# Side-chain replacements in a minibinder against a bacterial DsrE family protein

The starting design is a 69-residue minibinder that rests its first and third helices against a largely helical patch on its target, a bacterial DsrE family protein. All structures here are predictions, and every change in binding is a computational model's judgement of those structures rather than a measurement.

Target sequence: MKKVAIFVHAGENELGRAVHGLLYAQEIHEAGGEVKLIFDGQGTLWIPRFEDPSHPMNPLYKKVKDLGVIEACEYCAGAFGAKEDIQKASIASVNEYEGHASIAKLISEDYQIITL

Starting design: GPGENVPRAENSAMMIQIMELVWEFMETKDPAILERAKAILAKMNPNTLEWDASKEIVDWLEEKVREQQ

Folding the sequences together gives this model.
């Protein structure tokens, strides 16, 4: 079984990169893989953007969210002002290394890492 | 269809191009962006998740252009 962690750092002007995070997570999940889609850095702002029902990618985002694979960096969410929005969306916050997702832990658990 | 043999990497690049047009539209509100996005979508492989996502963007742009008129 493949284990993949996808980190999305994409800025506001990089919608295509953020959307590829959603599509990769969907594809891996449908292929029977174990996937985490982690919004990190300024990428944490994609959660409030995608949660907006008027956003054109909201339906795709909701489909991927319903798979239970989306997480957000707790420290970065706070730094970019997305923490409350992420909590309201019931997205898991990760803080396993100094407030961040732990890359070392993921690697030790045999995750392949994709950064976007 | 005409795009069904487009390699995956090329198809993904076309989706990225369409997504970049959303940013340009939000900054400029230029209605010509809709026609550029439609032209790209017409070249893509329609049997892909990238096409589905791109189609949603083109439909959204079409609605926004109509709202400006």

Along binder helix 1, M15, M19 and V22 cover a mostly nonpolar strip formed by target L15, G16, V19, H20 and L23. Binder I16 also lies against target H20, binder W23 meets the target loop at E12 and N13, and binder R8 forms a salt bridge with target E27. From helix 3, L49 contacts target Q26, while E56, I57 and W60 gather around target P56 and M57. Each step is compared with the baseline, meaning the best design up to that point.

## R8→N

Binder R8, on helix 1, pairs with the carboxylate of target E27. Replacing it with asparagine is predicted to diminish binding, and R8 stays. The variant cannot be placed reliably on the target, but a short, neutral amide presumably lacks both the reach and the charge to sustain the pairing.

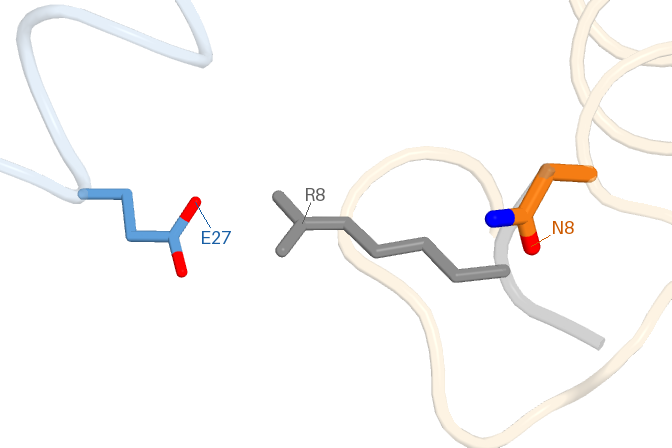
R8→N beside target E27, with the old side chain in gray, the new one in orange and the target in blue. The close-ups each come from a single predicted structure, whose polar contacts are dashed; some don't hold up in repeat predictions, and the text doesn't count them.

## E50→L/W60→H

Both replacements fall on helix 3, where E50 grazes target H20 and L23 and W60 lies against target P56. The pair comes out far behind in the prediction and is dropped. No trustworthy bound arrangement emerges. Proline rings pack well against broad aromatic faces, so losing the indole is a plausible cause, although its effect cannot be separated from that of E50→L.

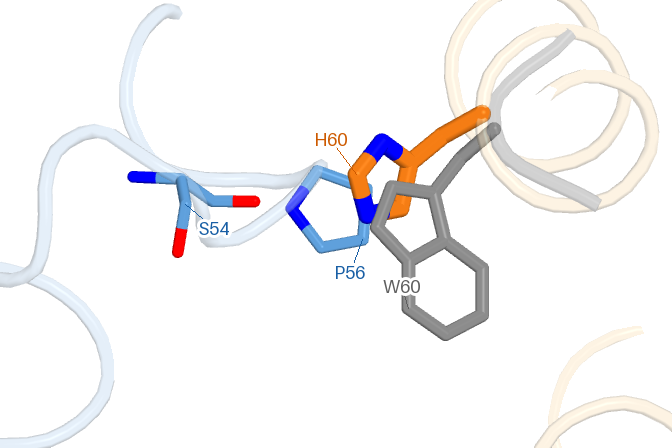
W60→H near target S54 and P56, with the variant overlaid on the earlier design's pose.

## V22→A

This step trims binder V22, a helix 1 residue in contact with target L15, to alanine. The predicted effect is negative, so valine is retained. The variant's position is uncertain, but a lone methyl group probably leaves the target leucine less well covered.

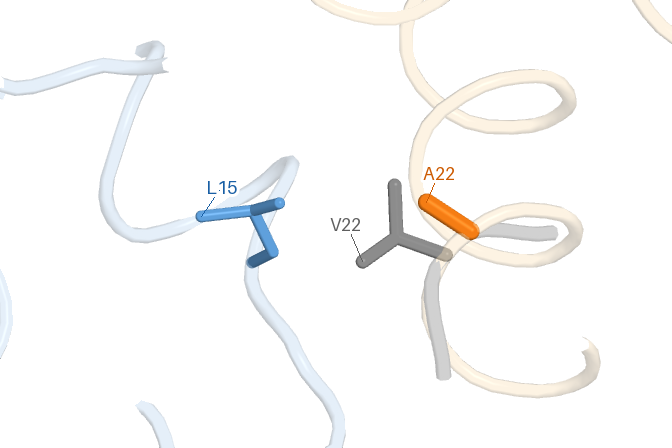
V22→A near target L15, with the variant superimposed on the earlier design's pose.

## I57→A

This step trims binder I57, a helix 3 residue in contact with target P56 and M57, to alanine. The replacement is predicted to boost binding and enters the baseline.

A57 only brushes target M57, but contacts appear elsewhere: binder M19 reaches target M57, binder M26 meets target P56, and binder L49 extends to target E27. The branched isoleucine may have been propping the surfaces apart, so that a smaller residue lets both helices settle more closely.

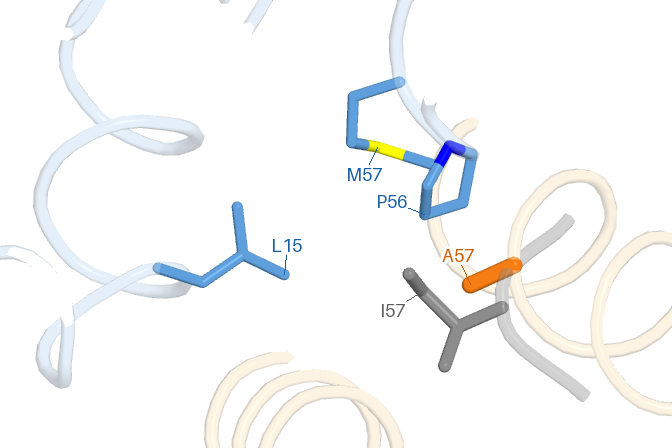
I57→A with target L15, P56 and M57.

## L49→W

Binder L49, which now rests against target Q26 and E27, is enlarged to tryptophan. The predicted effect is strongly negative, and leucine remains. With no dependable model of this complex the cause is open, though a rigid indole may simply be too large to fit beside the target helix.

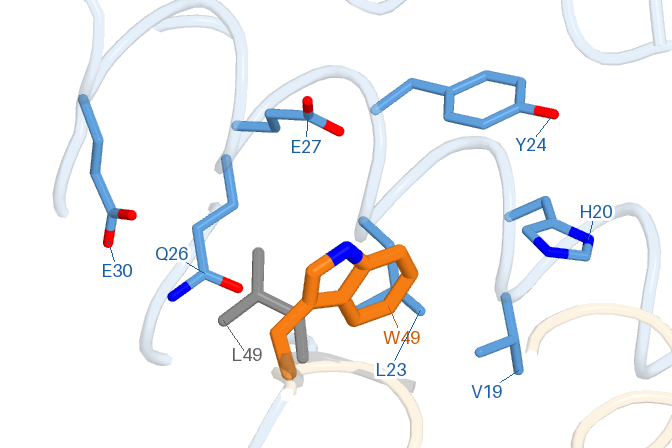
L49→W, overlaid on the earlier design's pose, among target V19, H20, L23, Y24, Q26, E27 and E30.

## I16→D

On helix 1, I16 presents a nonpolar surface to target H20. With aspartate in its place, the design comes out ahead in the prediction and becomes the baseline. D16 forms a hydrogen bond to the histidine, suggesting that the imidazole, already flanked by binder M15, is better served by a polar partner than by more hydrocarbon.

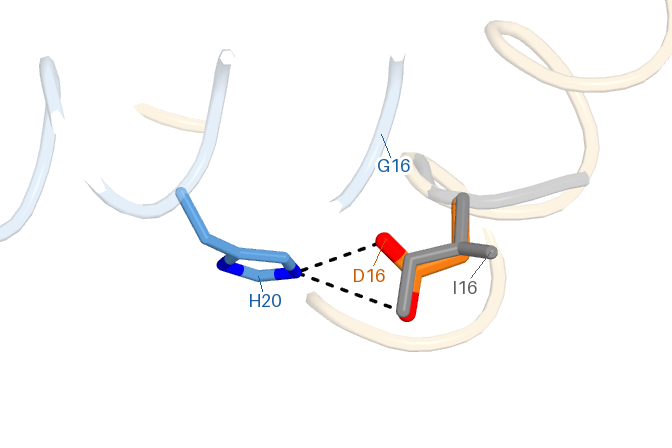
I16→D beside target G16 and H20.

## D16→S

Serine now replaces binder D16, the hydrogen-bonding partner of target H20. This is predicted to diminish binding, so aspartate is kept. S16 makes only glancing contact with target G16 and H20, and the hydrogen bond is gone. Polarity alone seems insufficient when the side chain is this short.

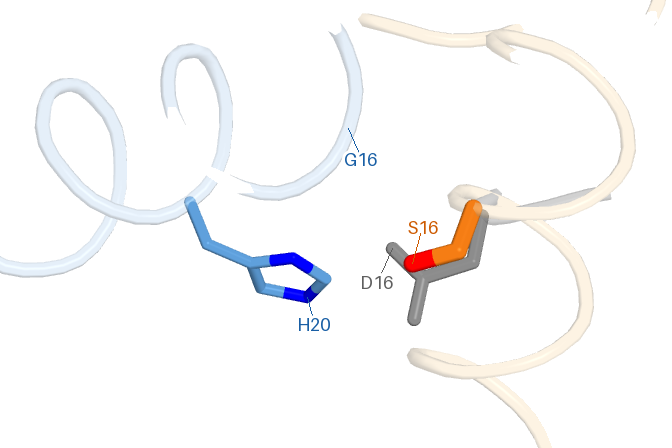
D16→S beside target G16 and H20.

## W23→L

Binder W23, on helix 1, lies against target loop residues E12 and N13. The predicted effect of changing it to leucine is positive, and the replacement is carried forward. Binder L23 keeps the contact with target N13 but trades E12 for L15. It probably extends the nonpolar cover that binder M19 and V22 give this target leucine, a better match than a large ring beside a glutamate.

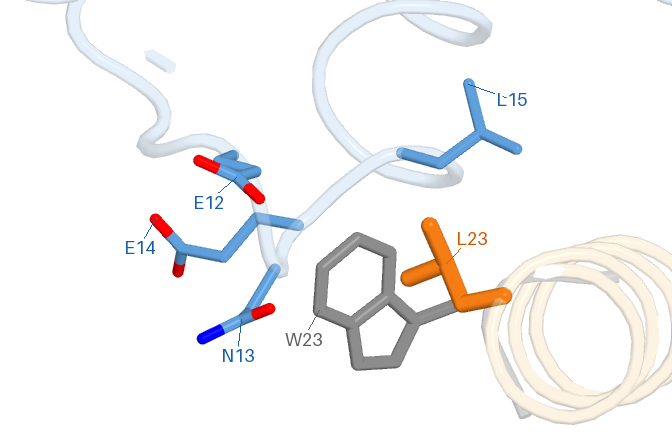
W23→L with target E12, N13, E14 and L15.

## E56→P

In the current baseline, binder E56 only skims target P56, M57 and P59. A proline here comes out behind in the prediction and is not adopted. The new residue retains just a faint contact with target P56. Since proline lacks a backbone amide hydrogen, disturbance of helix 3 is a likelier explanation than the loss of such marginal contacts.

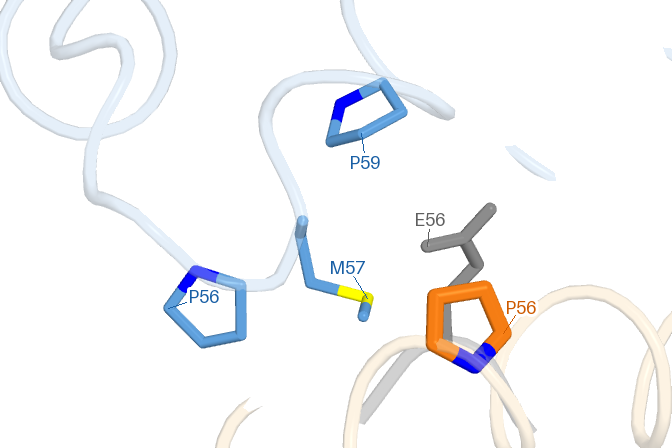
E56→P opposite target P56, M57 and P59.

## D16→E/E50→R

This step lengthens binder D16, which hydrogen-bonds to target H20, and reverses the charge of binder E50, which lightly touches target L23. Together the replacements are predicted to diminish binding, and neither is kept.

E16 preserves the hydrogen bond and lies against target G16 and H20, while R50 also hydrogen-bonds to H20 and leans on target L23. These richer contacts do not explain the result. Immobilizing long, flexible side chains may carry a cost, but neither replacement can be singled out.

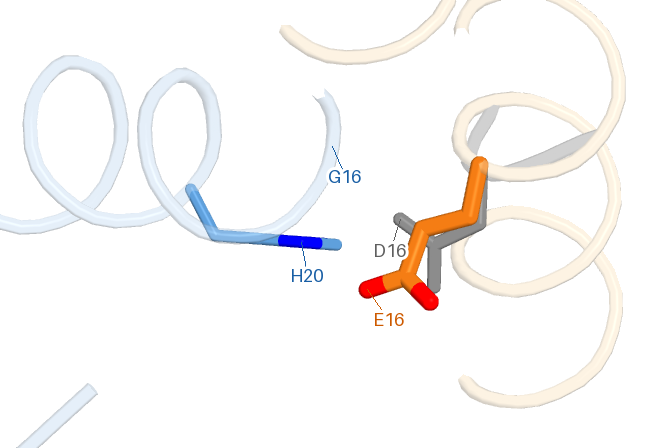
D16→E beside target G16 and H20.

## K29→D

Binder K29 sits in a loop and has no persistent contact with the target. Reversing its charge with aspartate leaves predicted binding essentially unchanged, and the baseline keeps lysine. D29 likewise finds no partner, as expected for a position away from the interface.

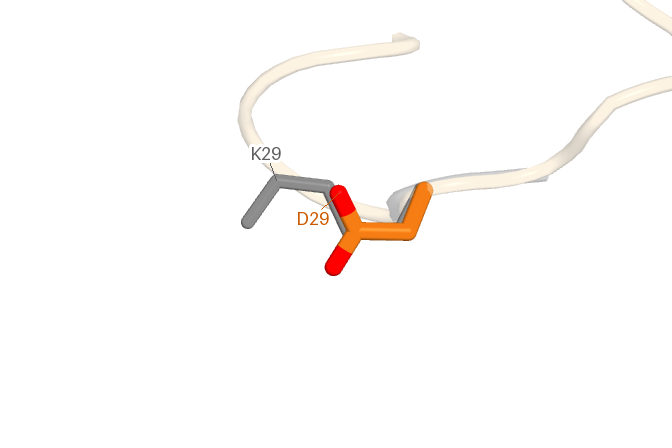
K29→D, with no target residue near enough to be drawn.

## M19→S

From helix 1, M19 spans target L15, G16, V19 and M57. The predicted effect of serine at this position is negative, so methionine stays. S19 reaches only target L15, and the small hydroxyl-bearing side chain probably leaves a gap in the nonpolar centre of the interface.

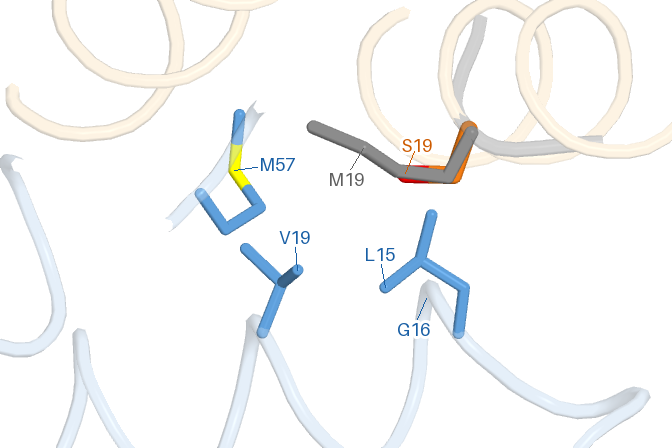
M19→S among target L15, G16, V19 and M57.

## M15→I

Binder M15 stretches across target V19, H20 and L23. Isoleucine, similarly sized and also nonpolar, comes out behind in the prediction and is set aside. I15 merely grazes the same residues, and binder A53 on helix 3 loses its packing against target L23. Shape appears to matter here, since a side chain that branches near the backbone cannot extend as methionine does.

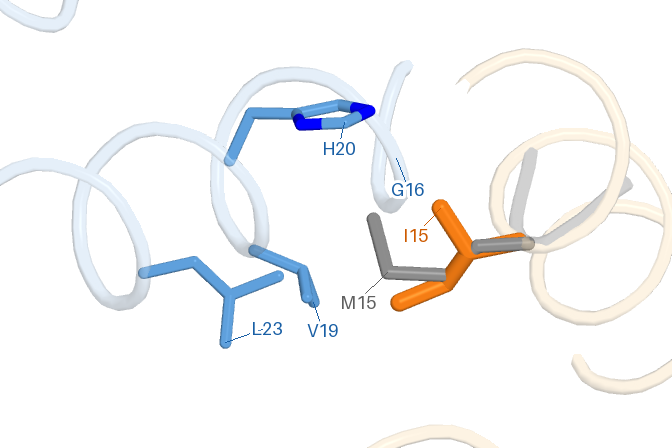
M15→I among target G16, V19, H20 and L23.

## E63→R

Binder E63, farther along helix 3, makes no lasting contact with the target. The arginine variant comes out about level in the prediction, leaving the baseline as it is. R63 does not engage the target either, which is probably why its charge matters so little.

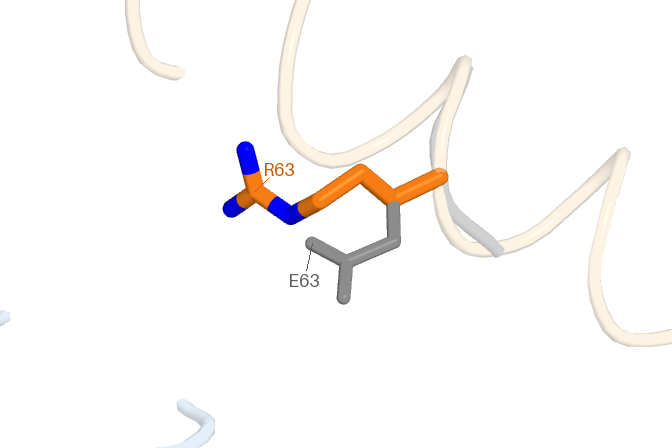
E63→R, with no target residue close enough to appear.

## D16→L/L49→V

Leucine replaces binder D16, the partner of target H20, while valine replaces binder L49, which at this point contacts target L23, Q26 and E27. The combination is predicted to diminish binding sharply and is discarded.

L16 sits against target G16 and H20 but cannot form the hydrogen bond, and V49 retains only target L23. Both helices therefore give up interactions, and either loss, or both, could account for the decline.

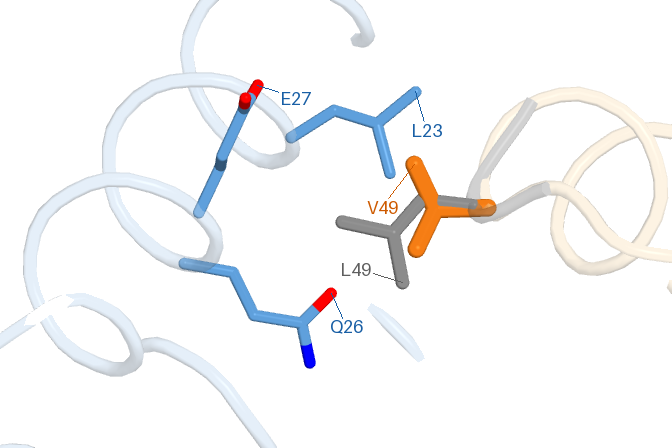
L49→V with target L23, Q26 and E27.

## E20→D/L49→K

Aspartate replaces binder E20, which just brushes target N13 from helix 1, while lysine replaces binder L49 opposite target L23, Q26 and E27. The combination is predicted to boost binding and becomes the baseline.

D20 remains as marginal as its predecessor, whereas K49 lies along target Q26 and forms a salt bridge with target E30. Lysine offers a nonpolar stem and a charged tip, which suits this acidic stretch of helix. It is the likelier source of the gain, although a contribution from D20 cannot be excluded.

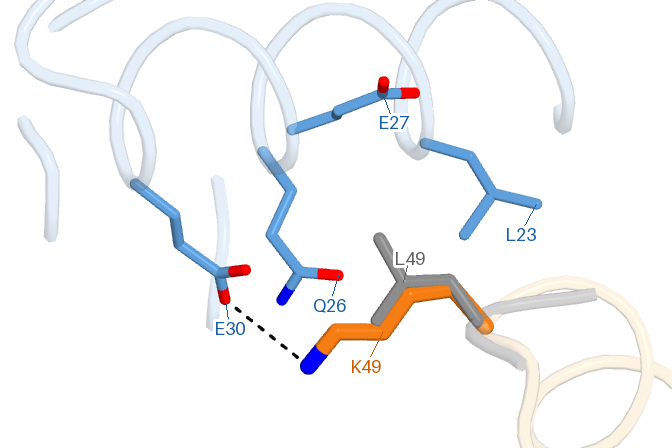
L49→K with target L23, Q26, E27 and E30.

## K49→I

Binder K49, engaged with target Q26 and E30, is changed to isoleucine. The variant comes out behind in the prediction, and lysine is retained. I49 contacts target L23 instead, without the salt bridge. Because binder D20 is present in both designs, the comparison supports a role for the lysine itself, probably through its reach and charge.

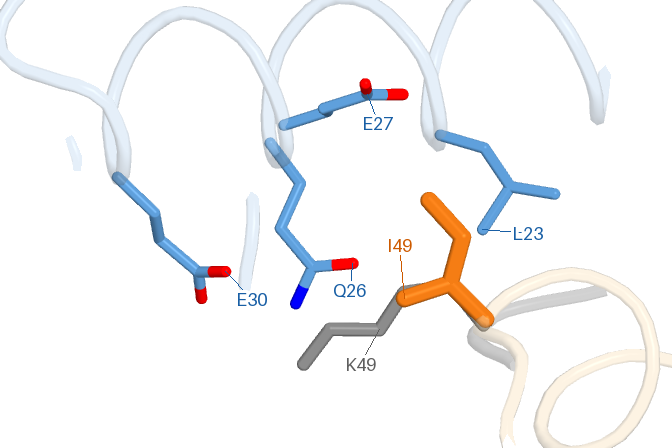
K49→I with target L23, Q26, E27 and E30.

## M19→R

Arginine takes the place of binder M19 amid target L15, G16, V19 and M57. The predicted effect is large and negative, so methionine remains. No credible pose is obtained, but burying a bulky, charged guanidinium group among these nonpolar residues would be expected to be costly.

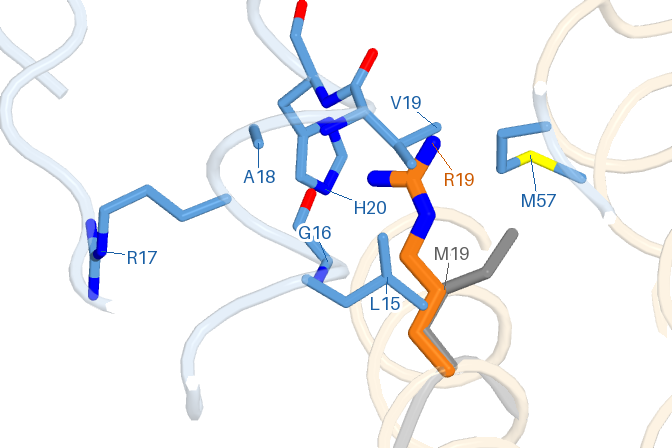
M19→R, overlaid on the earlier design's pose, among target L15, G16, R17, A18, V19, H20 and M57.

## I16→D/E20→D/W23→L/L49→K/I57→A in combination

The best design overall carries these five replacements. It comes out far ahead of the starting design in the prediction, and its interface is modelled with confidence.

Final design: GPGENVPRAENSAMMDQIMDLVLEFMETKDPAILERAKAILAKMNPNTKEWDASKEAVDWLEEKVREQQ

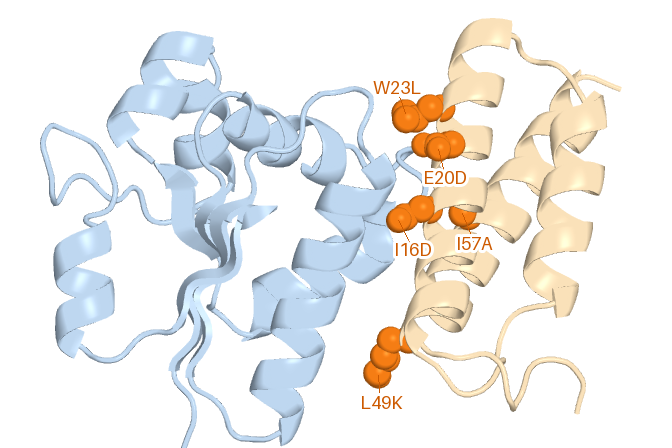
The whole final complex, with the target in pale blue, the binder in pale orange and the side chains that differ from the start as orange spheres.

Against this target, the predictions favor a nonpolar core bordered by well-placed polar partners. Flexible methionines at binder positions 15 and 19 cover the target helix from L15 to L23, with M19 also reaching target M57, while binder V22 and L23 supply aliphatic contact to target L15. Binder M26 and W60 meet target P56, and W60 also hydrogen-bonds to the backbone of target S54. Small residues suit the close approach of helix 3, where A53 rests on target L23 and alanine is preferred to isoleucine at position 57.

Around that core, the favored binder residues are arginine at 8 for target E27, aspartate at 16 for target H20, and lysine at 49 for target Q26 and E30. Charge reversals at binder positions 29 and 63 make little predicted difference. The predictions argue against shortening R8 or V22, branching at 15, serine at 16, a small polar or charged residue at 19, tryptophan or isoleucine at 49, and proline at 56. Replacing W60 also looks risky, although that evidence comes only from a paired change.